# A nanobody against a cystatin domain-containing protein

The starting design is a nanobody (VHH) that sits with all three CDR loops against its target, a cystatin domain-containing protein from Cucumis. All structures and binding outcomes described here are computed by a model, and none is measured.

Target sequence: MSIEEIHHRLKPIIDINDPHVQIIGKLAVEDHDSHNPGEKLKFVRVVNGLKSDKYIGPGFTEVILYHLVLEAKTNEEINWTYATKLEKVYSGCLIRHVFLSFEPVLPYNKP

Starting nanobody: EVQLVESGGGLVQPGRSLTLSCAASGFTVSDYGVGWYRQAPGKQRELVAAIPDKYYAYADSVKGRFTISRDNAKNSIYLQMNSLRPEDTALYYCAKIDLADIDLRDVSFVEYWGQGTQVTVSS

Predicted structure:
Amino acid sequence: MSIEEIHHRLKPIIDINDPHVQIIGKLAVEDHDSHNPGEKLKFVRVVNGLKSDKYIGPGFTEVILYHLVLEAKTNEEINWTYATKLEKVYSGCLIRHVFLSFEPVLPYNKP
Amino acid sequence: EVQLVESGGGLVQPGRSLTLSCAASGFTVSDYGVGWYRQAPGKQRELVAAIPDKYYAYADSVKGRFTISRDNAKNSIYLQMNSLRPEDTALYYCAKIDLADIDLRDVSFVEYWGQGTQVTVSS
Repeated sequence: MSIEEIHHRLKPIIDINDPHVQIIGKLAVEDHDSHNPGEKLKFVRVVNGLKSDKYIGPGFTEVILYHLVLEAKTNEEINWTYATKLEKVYSGCLIRHVFLSFEPVLPYNKP
Repeated sequence: EVQLVESGGGLVQPGRSLTLSCAASGFTVSDYGVGWYRQAPGKQRELVAAIPDKYYAYADSVKGRFTISRDNAKNSIYLQMNSLRPEDTALYYCAKIDLADIDLRDVSFVEYWGQGTQVTVSS
């Protein structure tokens, strides 16, 4: 199944405040911080997002793709909005998160 | 302040059925991962069934025979055990499970345990 096919099946997350969704956003920020020395973010909340239906990935894993928009605070206590893409991967009794991207969502004409 | 109270254990004959219940307090069962684990004498605690999020996982040894469920209105977790075998004899524990990356078979990921309820399957 191609990325474009998965993208076309993305649907709005109905309950954005679900702790299961919020923890995914928090994990994305933690992953970003671990790979970006000098940038420390404090997760605030997931604002909205899209997720796929469950699909079969490599090695008979089950996968859900998430596209989330979240807020996090910089070291200067300034709220920024970020877009992140990740996969939640189920392999038998193992559950993992594979982080694909994490980018700031720039305000109109932000330098 | 999290509490998990199991009930419904007992002595049953092989091939029969039993339903375990777990009353949860201090958290909402639909908002977190939950599961059932068991420990036979002299053995390590092992996964039986779990709902880590919106999906279900079962140990191979119970797949097709046991069903985990939850009732959000009663804030309770259940384990329906069918076609019981002597090897199912164990102390059964209700569990609250961490939402991060987890191997459900690794009990170190279990955040909170109940006191357990004994199930004995014998002729």

Residues are numbered sequentially along each chain, not by an antibody scheme. In CDR1, Asp31 lies against the target's helical Pro19 and His20. In CDR2, Asp53 and Tyr55 reach the target strand carrying Lys88 and Tyr90. CDR3 sets Leu99 against the helix, while its backbone pairs with that of target Cys93 and Ile95.

Each round edits the incumbent, the best design so far, and is compared with it. Edits carry forward only when the modelled interface improves.

## Around the three loops

Q: What does R105T do in CDR3?

A: The modelled interface stays about the same. Threonine rests against target Cys93 as arginine does, so this contact appears to need neither a long side chain nor a positive charge.

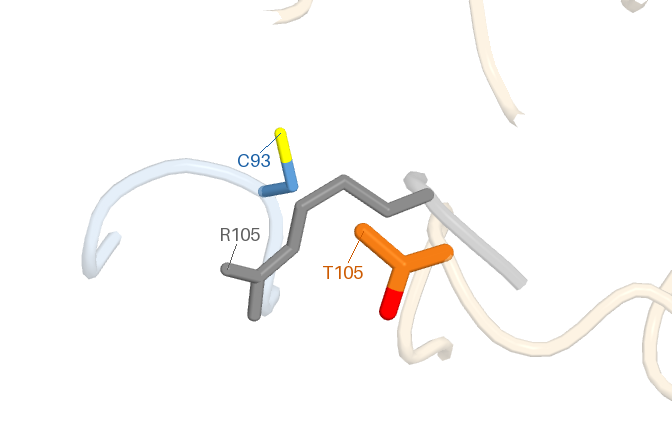
R105T beside target Cys93, with the old side chain in gray, the new one in orange and the target in blue. Each close-up shows one of several predicted models, with close polar atoms joined by dashes; the text goes by what most predictions agree on, which may be fewer bonds.

Q: What happens with Y32H in CDR1 and L104I in CDR3 together?

A: The modelled interface deteriorates. In the incumbent, binder Tyr32 only grazes target His20, while Leu104 lies against target Cys93 and shares a backbone hydrogen bond with it. The variant cannot be placed reliably on the target, so its contacts are unknown, and neither edit can be blamed alone.

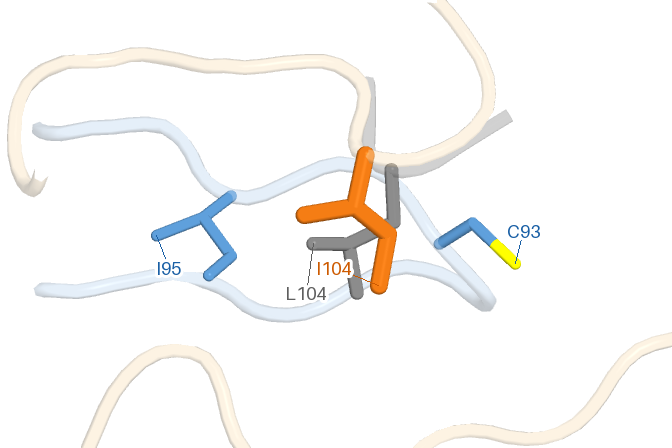
L104I with target Cys93 and Ile95.

Q: How does D53L fare in CDR2?

A: The modelled interface deteriorates sharply. Binder Asp53 forms a salt bridge with target Lys88, hydrogen-bonds to Tyr90 and nestles against His20 and Tyr90. Leucine is similar in size but cannot supply those polar interactions, which may be why no dependable binding arrangement emerges.

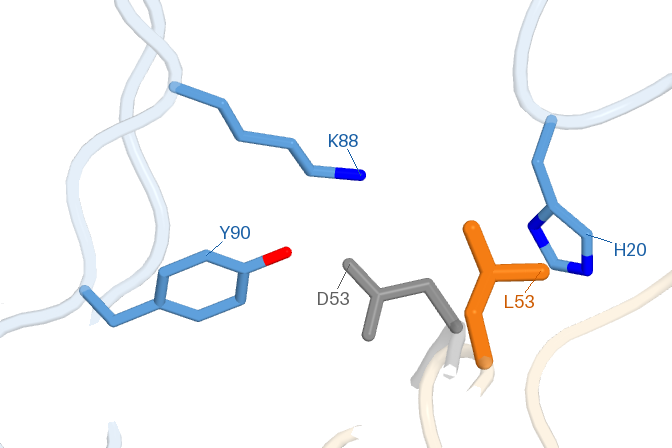
D53L laid onto the earlier design's pose, with target His20, Lys88 and Tyr90.

Q: What comes of D31I in CDR1?

A: The modelled interface holds level. Binder Asp31 sits near the similarly charged target Asp18. Isoleucine removes that pairing while keeping the contact with target Pro19 and the backbone hydrogen bond to His20. A few contacts shift elsewhere, but relieving the repulsion seems insufficient by itself.

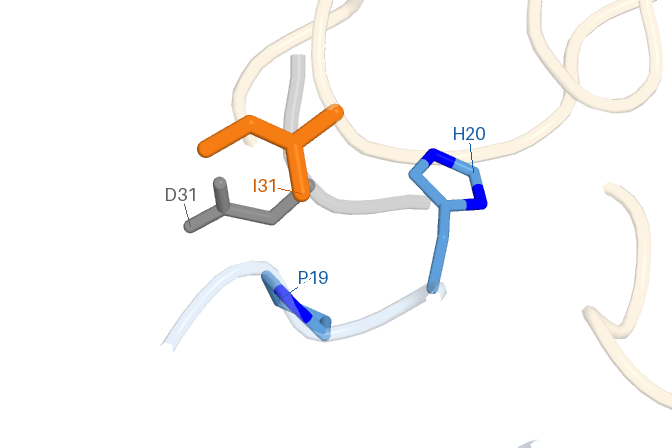
D31I with target Pro19 and His20.

Q: And Y55H, in CDR2?

A: There is little change in the modelled interface. Binder Tyr55 leans on target Lys54, Ile64 and Tyr90. Histidine gives up Ile64 but adds a hydrogen bond to Tyr90, suggesting that another polar aromatic ring can serve here.

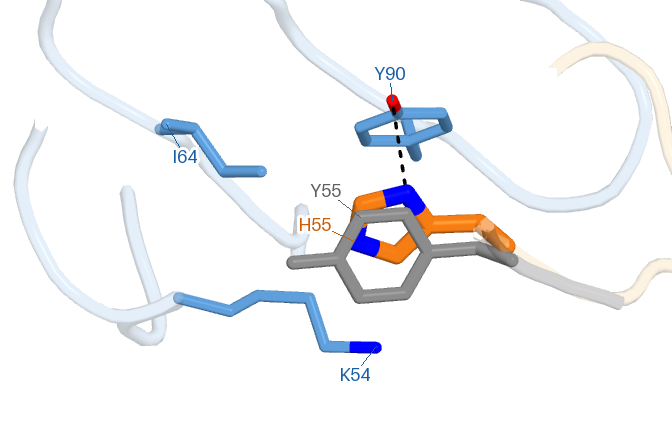
Y55H with target Lys54, Ile64 and Tyr90.

Q: What does the CDR3 charge reversal D103R do?

A: The modelled interface deteriorates severely. Binder Asp103 only brushes target Cys93 and Leu94, yet the arginine variant has no reliable placement. Such slight contacts do not explain the result, though an effect on loop shape or charge balance is possible.

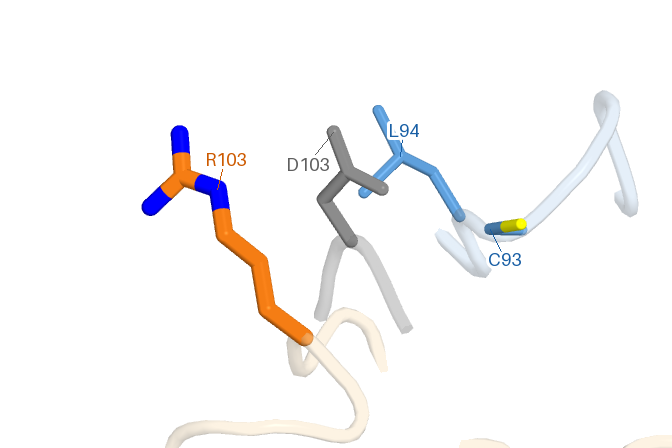
D103R with target Cys93 and Leu94.

Q: How does L104V compare?

A: It leaves the modelled interface much as it was. Valine keeps both the backbone hydrogen bond and the packing with target Cys93, although binder Leu47 in the framework loses touch with that residue. The backbone pairing apparently tolerates a shorter side chain.

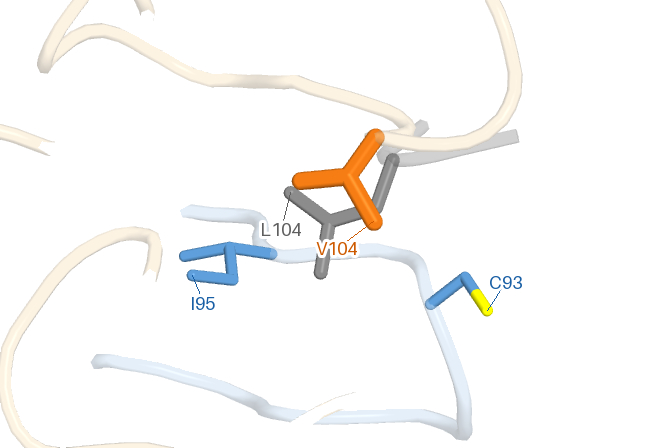
L104V with target Cys93 and Ile95.

## CDR1, CDR2 and the surface they face

Q: What follows from combining D31K and K54D?

A: The modelled interface improves greatly, and this variant replaces the starting design as incumbent. Where binder Asp31 faced a like charge, Lys31 forms salt bridges with target Asp15 and Asp18. Binder position 54 gives up its own bridge to Asp18 and makes a backbone hydrogen bond to the target's Lys54. Binder Pro52 and Tyr55 also gain hydrogen bonds, to target His20 and Gly92 respectively. Better charge matching is a plausible reason, but neither edit is tested alone.

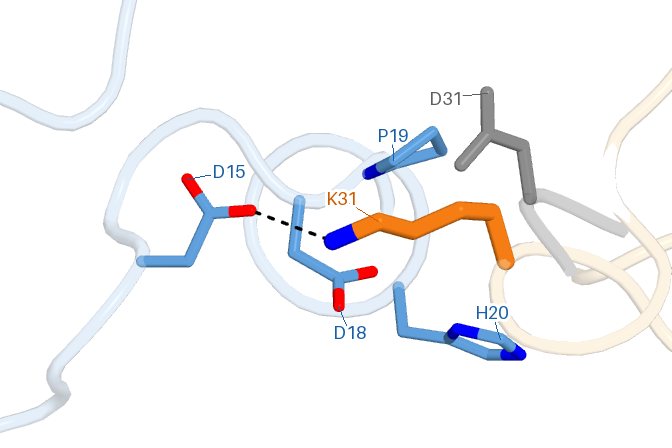
D31K with target Asp15, Asp18, Pro19 and His20.

Q: What does Y55E do to this incumbent?

A: A large deterioration of the modelled interface follows. Binder Tyr55 now lies against target Glu62, Tyr90 and Gly92, hydrogen-bonding to the Gly92 backbone. Glutamate gains a salt bridge with target Lys54 but loses Gly92 and brings negative charge near Glu62. Binder Asp54 also loses its hydrogen bond. Repulsion and the missing ring probably outweigh the new bridge.

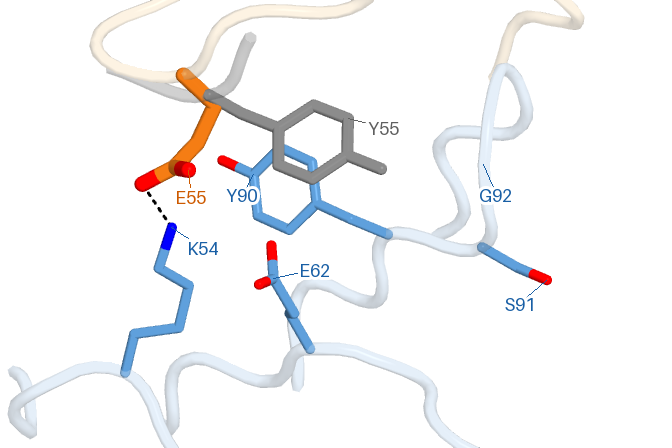
Y55E with target Lys54, Glu62, Tyr90, Ser91 and Gly92.

Q: What about Y55T?

A: The modelled interface deteriorates, though less steeply. Threonine retains only the contact with target Tyr90, and binder Asp54 again loses its hydrogen bond. Since threonine is uncharged, this suggests that the ring's reach and flat surface matter in themselves.

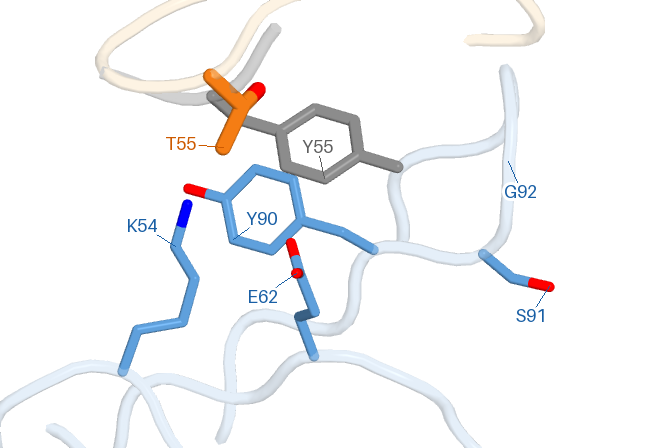
Y55T with target Lys54, Glu62, Tyr90, Ser91 and Gly92.

Q: How do P52V and Y55N fare together?

A: With this pair, the modelled interface deteriorates. Binder Val52 still touches target Ile95 but lacks proline's backbone hydrogen bond to His20. Binder Asn55, like threonine, reaches only target Tyr90. This fits a preference for a ring at position 55, although the edits' effects cannot be separated.

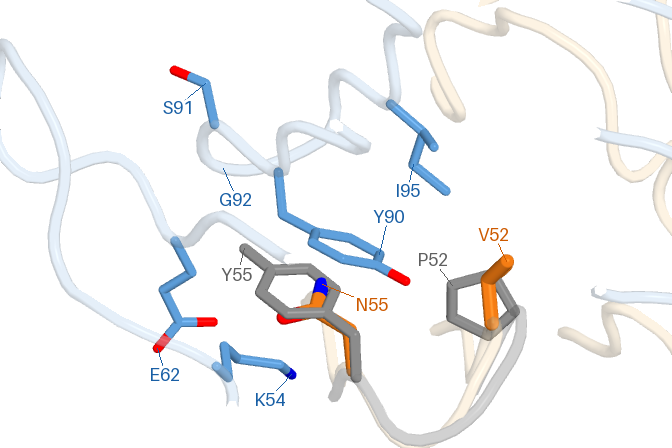
Y55N and P52V with target Lys54, Glu62, Tyr90, Ser91, Gly92 and Ile95.

## CDR3 along the strand and helix

Q: What is the effect of L104M?

A: The modelled interface is essentially unchanged. Like leucine, methionine lies against target Cys93 and Ile95 and keeps the backbone bond to Cys93. A flexible hydrophobic side chain seems an adequate substitute.

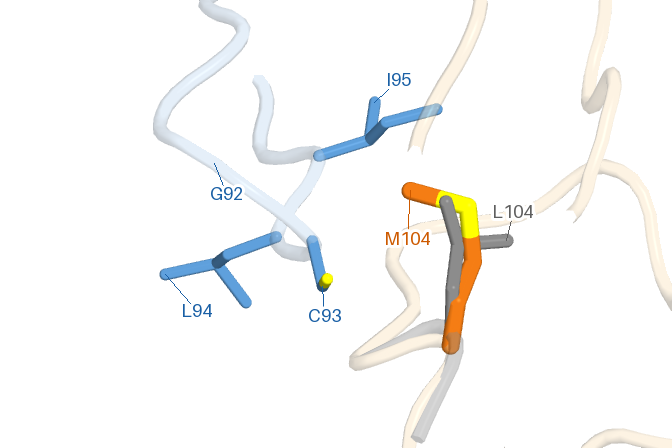
L104M with target Gly92, Cys93, Leu94 and Ile95.

Q: What happens when D53K accompanies I102W?

A: The modelled interface deteriorates. Binder Lys53 loses aspartate's links to target Lys88 and Tyr90 and pairs with target Asp18, which loses its bridge to binder Lys31. Binder Trp102 keeps isoleucine's packing and backbone bond with target Ile95. The contacts and the earlier D53L result point toward position 53, but this round does not isolate it.

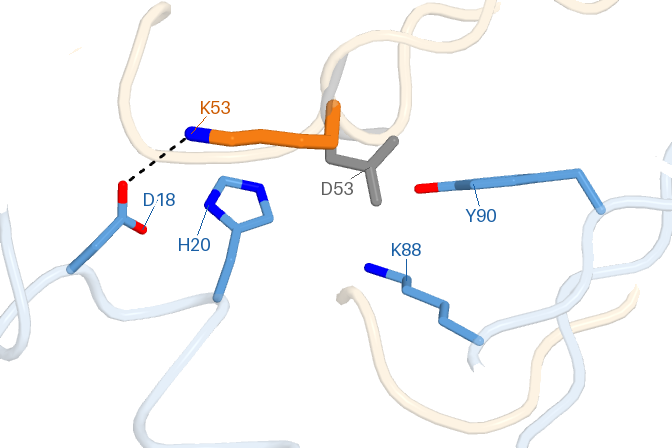
D53K with target Asp18, His20, Lys88 and Tyr90.

Q: How does I102T compare with the incumbent?

A: The modelled interface improves by a wide margin, and I102T joins D31K and K54D in the incumbent. Threonine keeps the backbone bond to target Ile95 but no longer packs against it. Binder Ala100 now meets target Ile23, while binder Asp101 lets go of target Arg96 and His97. A smaller, polar side chain may let the loop settle differently, though the contacts alone do not explain so large a gain.

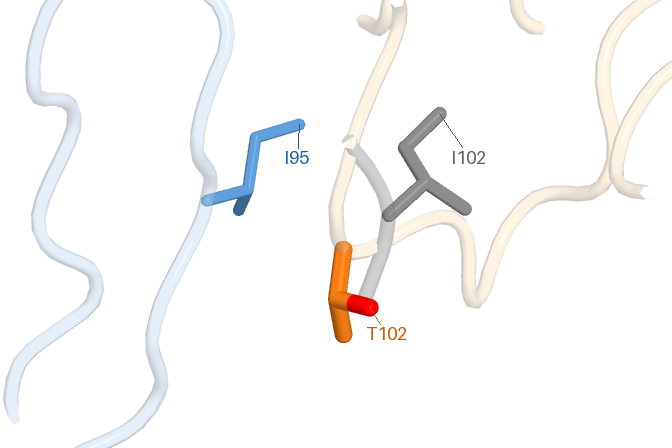
I102T with target Ile95.

Q: What does L99E do?

A: The modelled interface deteriorates heavily. Binder Leu99 covers Pro19, His20 and Ile23 on the target helix. Glutamate hydrogen-bonds to His20 but leaves Pro19 and Ile23. Binder Ala100 also comes away from Ile23, and Asp101 returns to target Arg96 and His97. A charged group probably suits this largely nonpolar patch poorly.

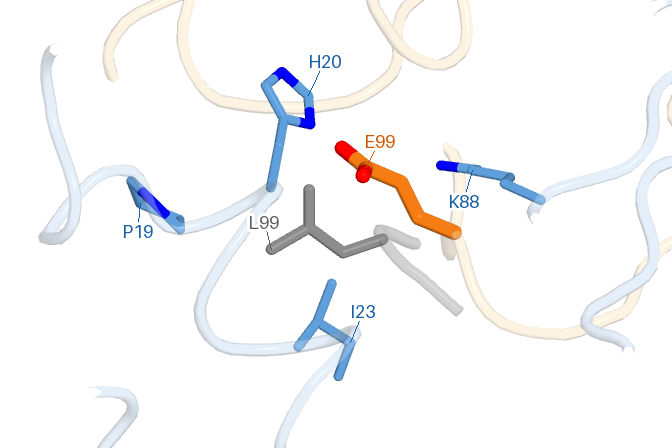
L99E with target Pro19, His20, Ile23 and Lys88.

## The rim of the interface

Q: What comes of D101A in CDR3?

A: The modelled interface improves, so the edit is carried forward. Aspartate and alanine both merely skim target Ile95, so the contacts offer no explanation. Removing a charge that has no partner on the target may help.

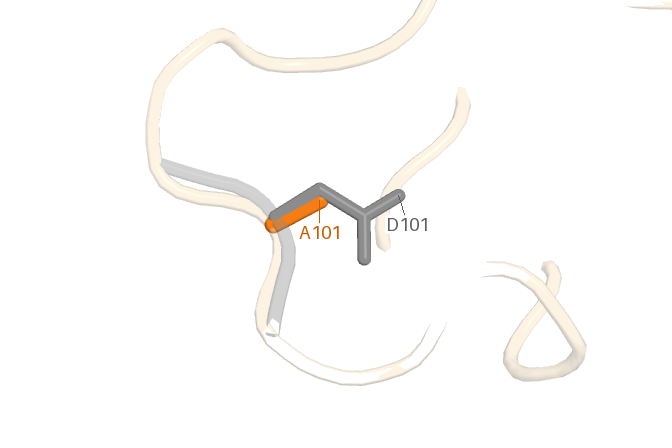
D101A, with no target residue close enough to be drawn.

Q: How does T28S fare in CDR1?

A: The modelled interface holds steady. Neither residue makes lasting contact with the target, so losing a methyl group here probably matters little.

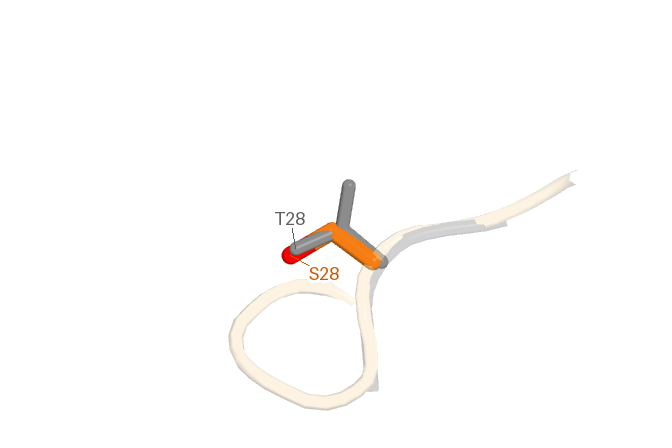
T28S, with no target residue close enough to be drawn.

Q: What is the effect of R105K?

A: No clear change appears in the modelled interface, and the incumbent stays. Lysine preserves arginine's positive charge and its contact with target Cys93. Together with R105T, this suggests a tolerant position.

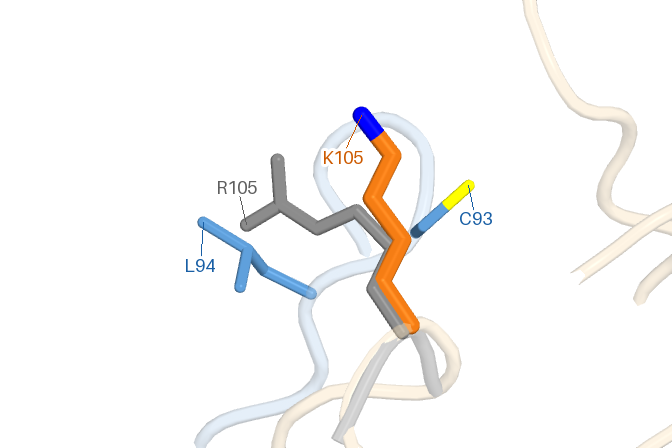
R105K with target Cys93 and Leu94.

## The whole interface

The best design carries D31K, K54D, D101A and I102T. Its modelled interface is greatly improved over the start and is predicted with confidence.

Final nanobody: EVQLVESGGGLVQPGRSLTLSCAASGFTVSKYGVGWYRQAPGKQRELVAAIPDDYYAYADSVKGRFTISRDNAKNSIYLQMNSLRPEDTALYYCAKIDLAATDLRDVSFVEYWGQGTQVTVSS

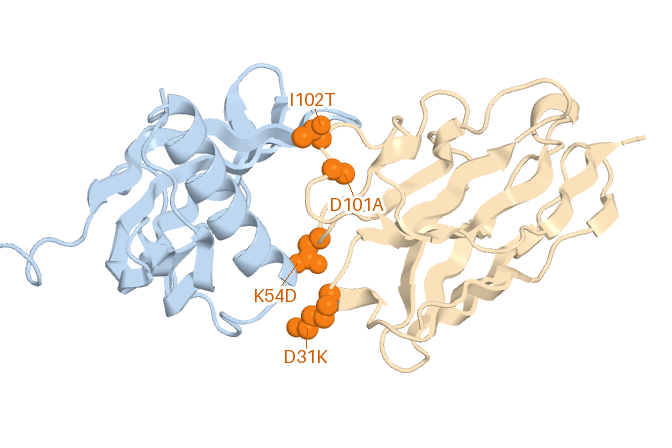
The final complex, with the target in pale blue, the binder in pale orange and the side chains that differ from the start as orange spheres.

Near the target helix, the predictions favor a positive side chain at binder position 31, facing target Asp15 and Asp18, here as Lys31 in combination with binder Asp54. They also favor hydrophobic Leu99 against target Pro19, His20 and Ile23.

On the strands, they favor acidic Asp53 in the binder for target Lys88 and Tyr90, and an aromatic ring at position 55 against Tyr90. Binder positions 102 and 104 pair through their backbones with target Ile95 and Cys93. Threonine is preferred to isoleucine at 102, and alongside it alanine is preferred to aspartate at 101. Position 104 accepts leucine, valine or methionine, and positions 28 and 105 tolerate the edits tried.

The predictions argue against replacing the binder's Asp53, placing glutamate at 55 or 99, shrinking 55 to a small polar residue, or putting arginine at 103. In these models, a new salt bridge or hydrogen bond is worth judging against the packing and pairing it displaces.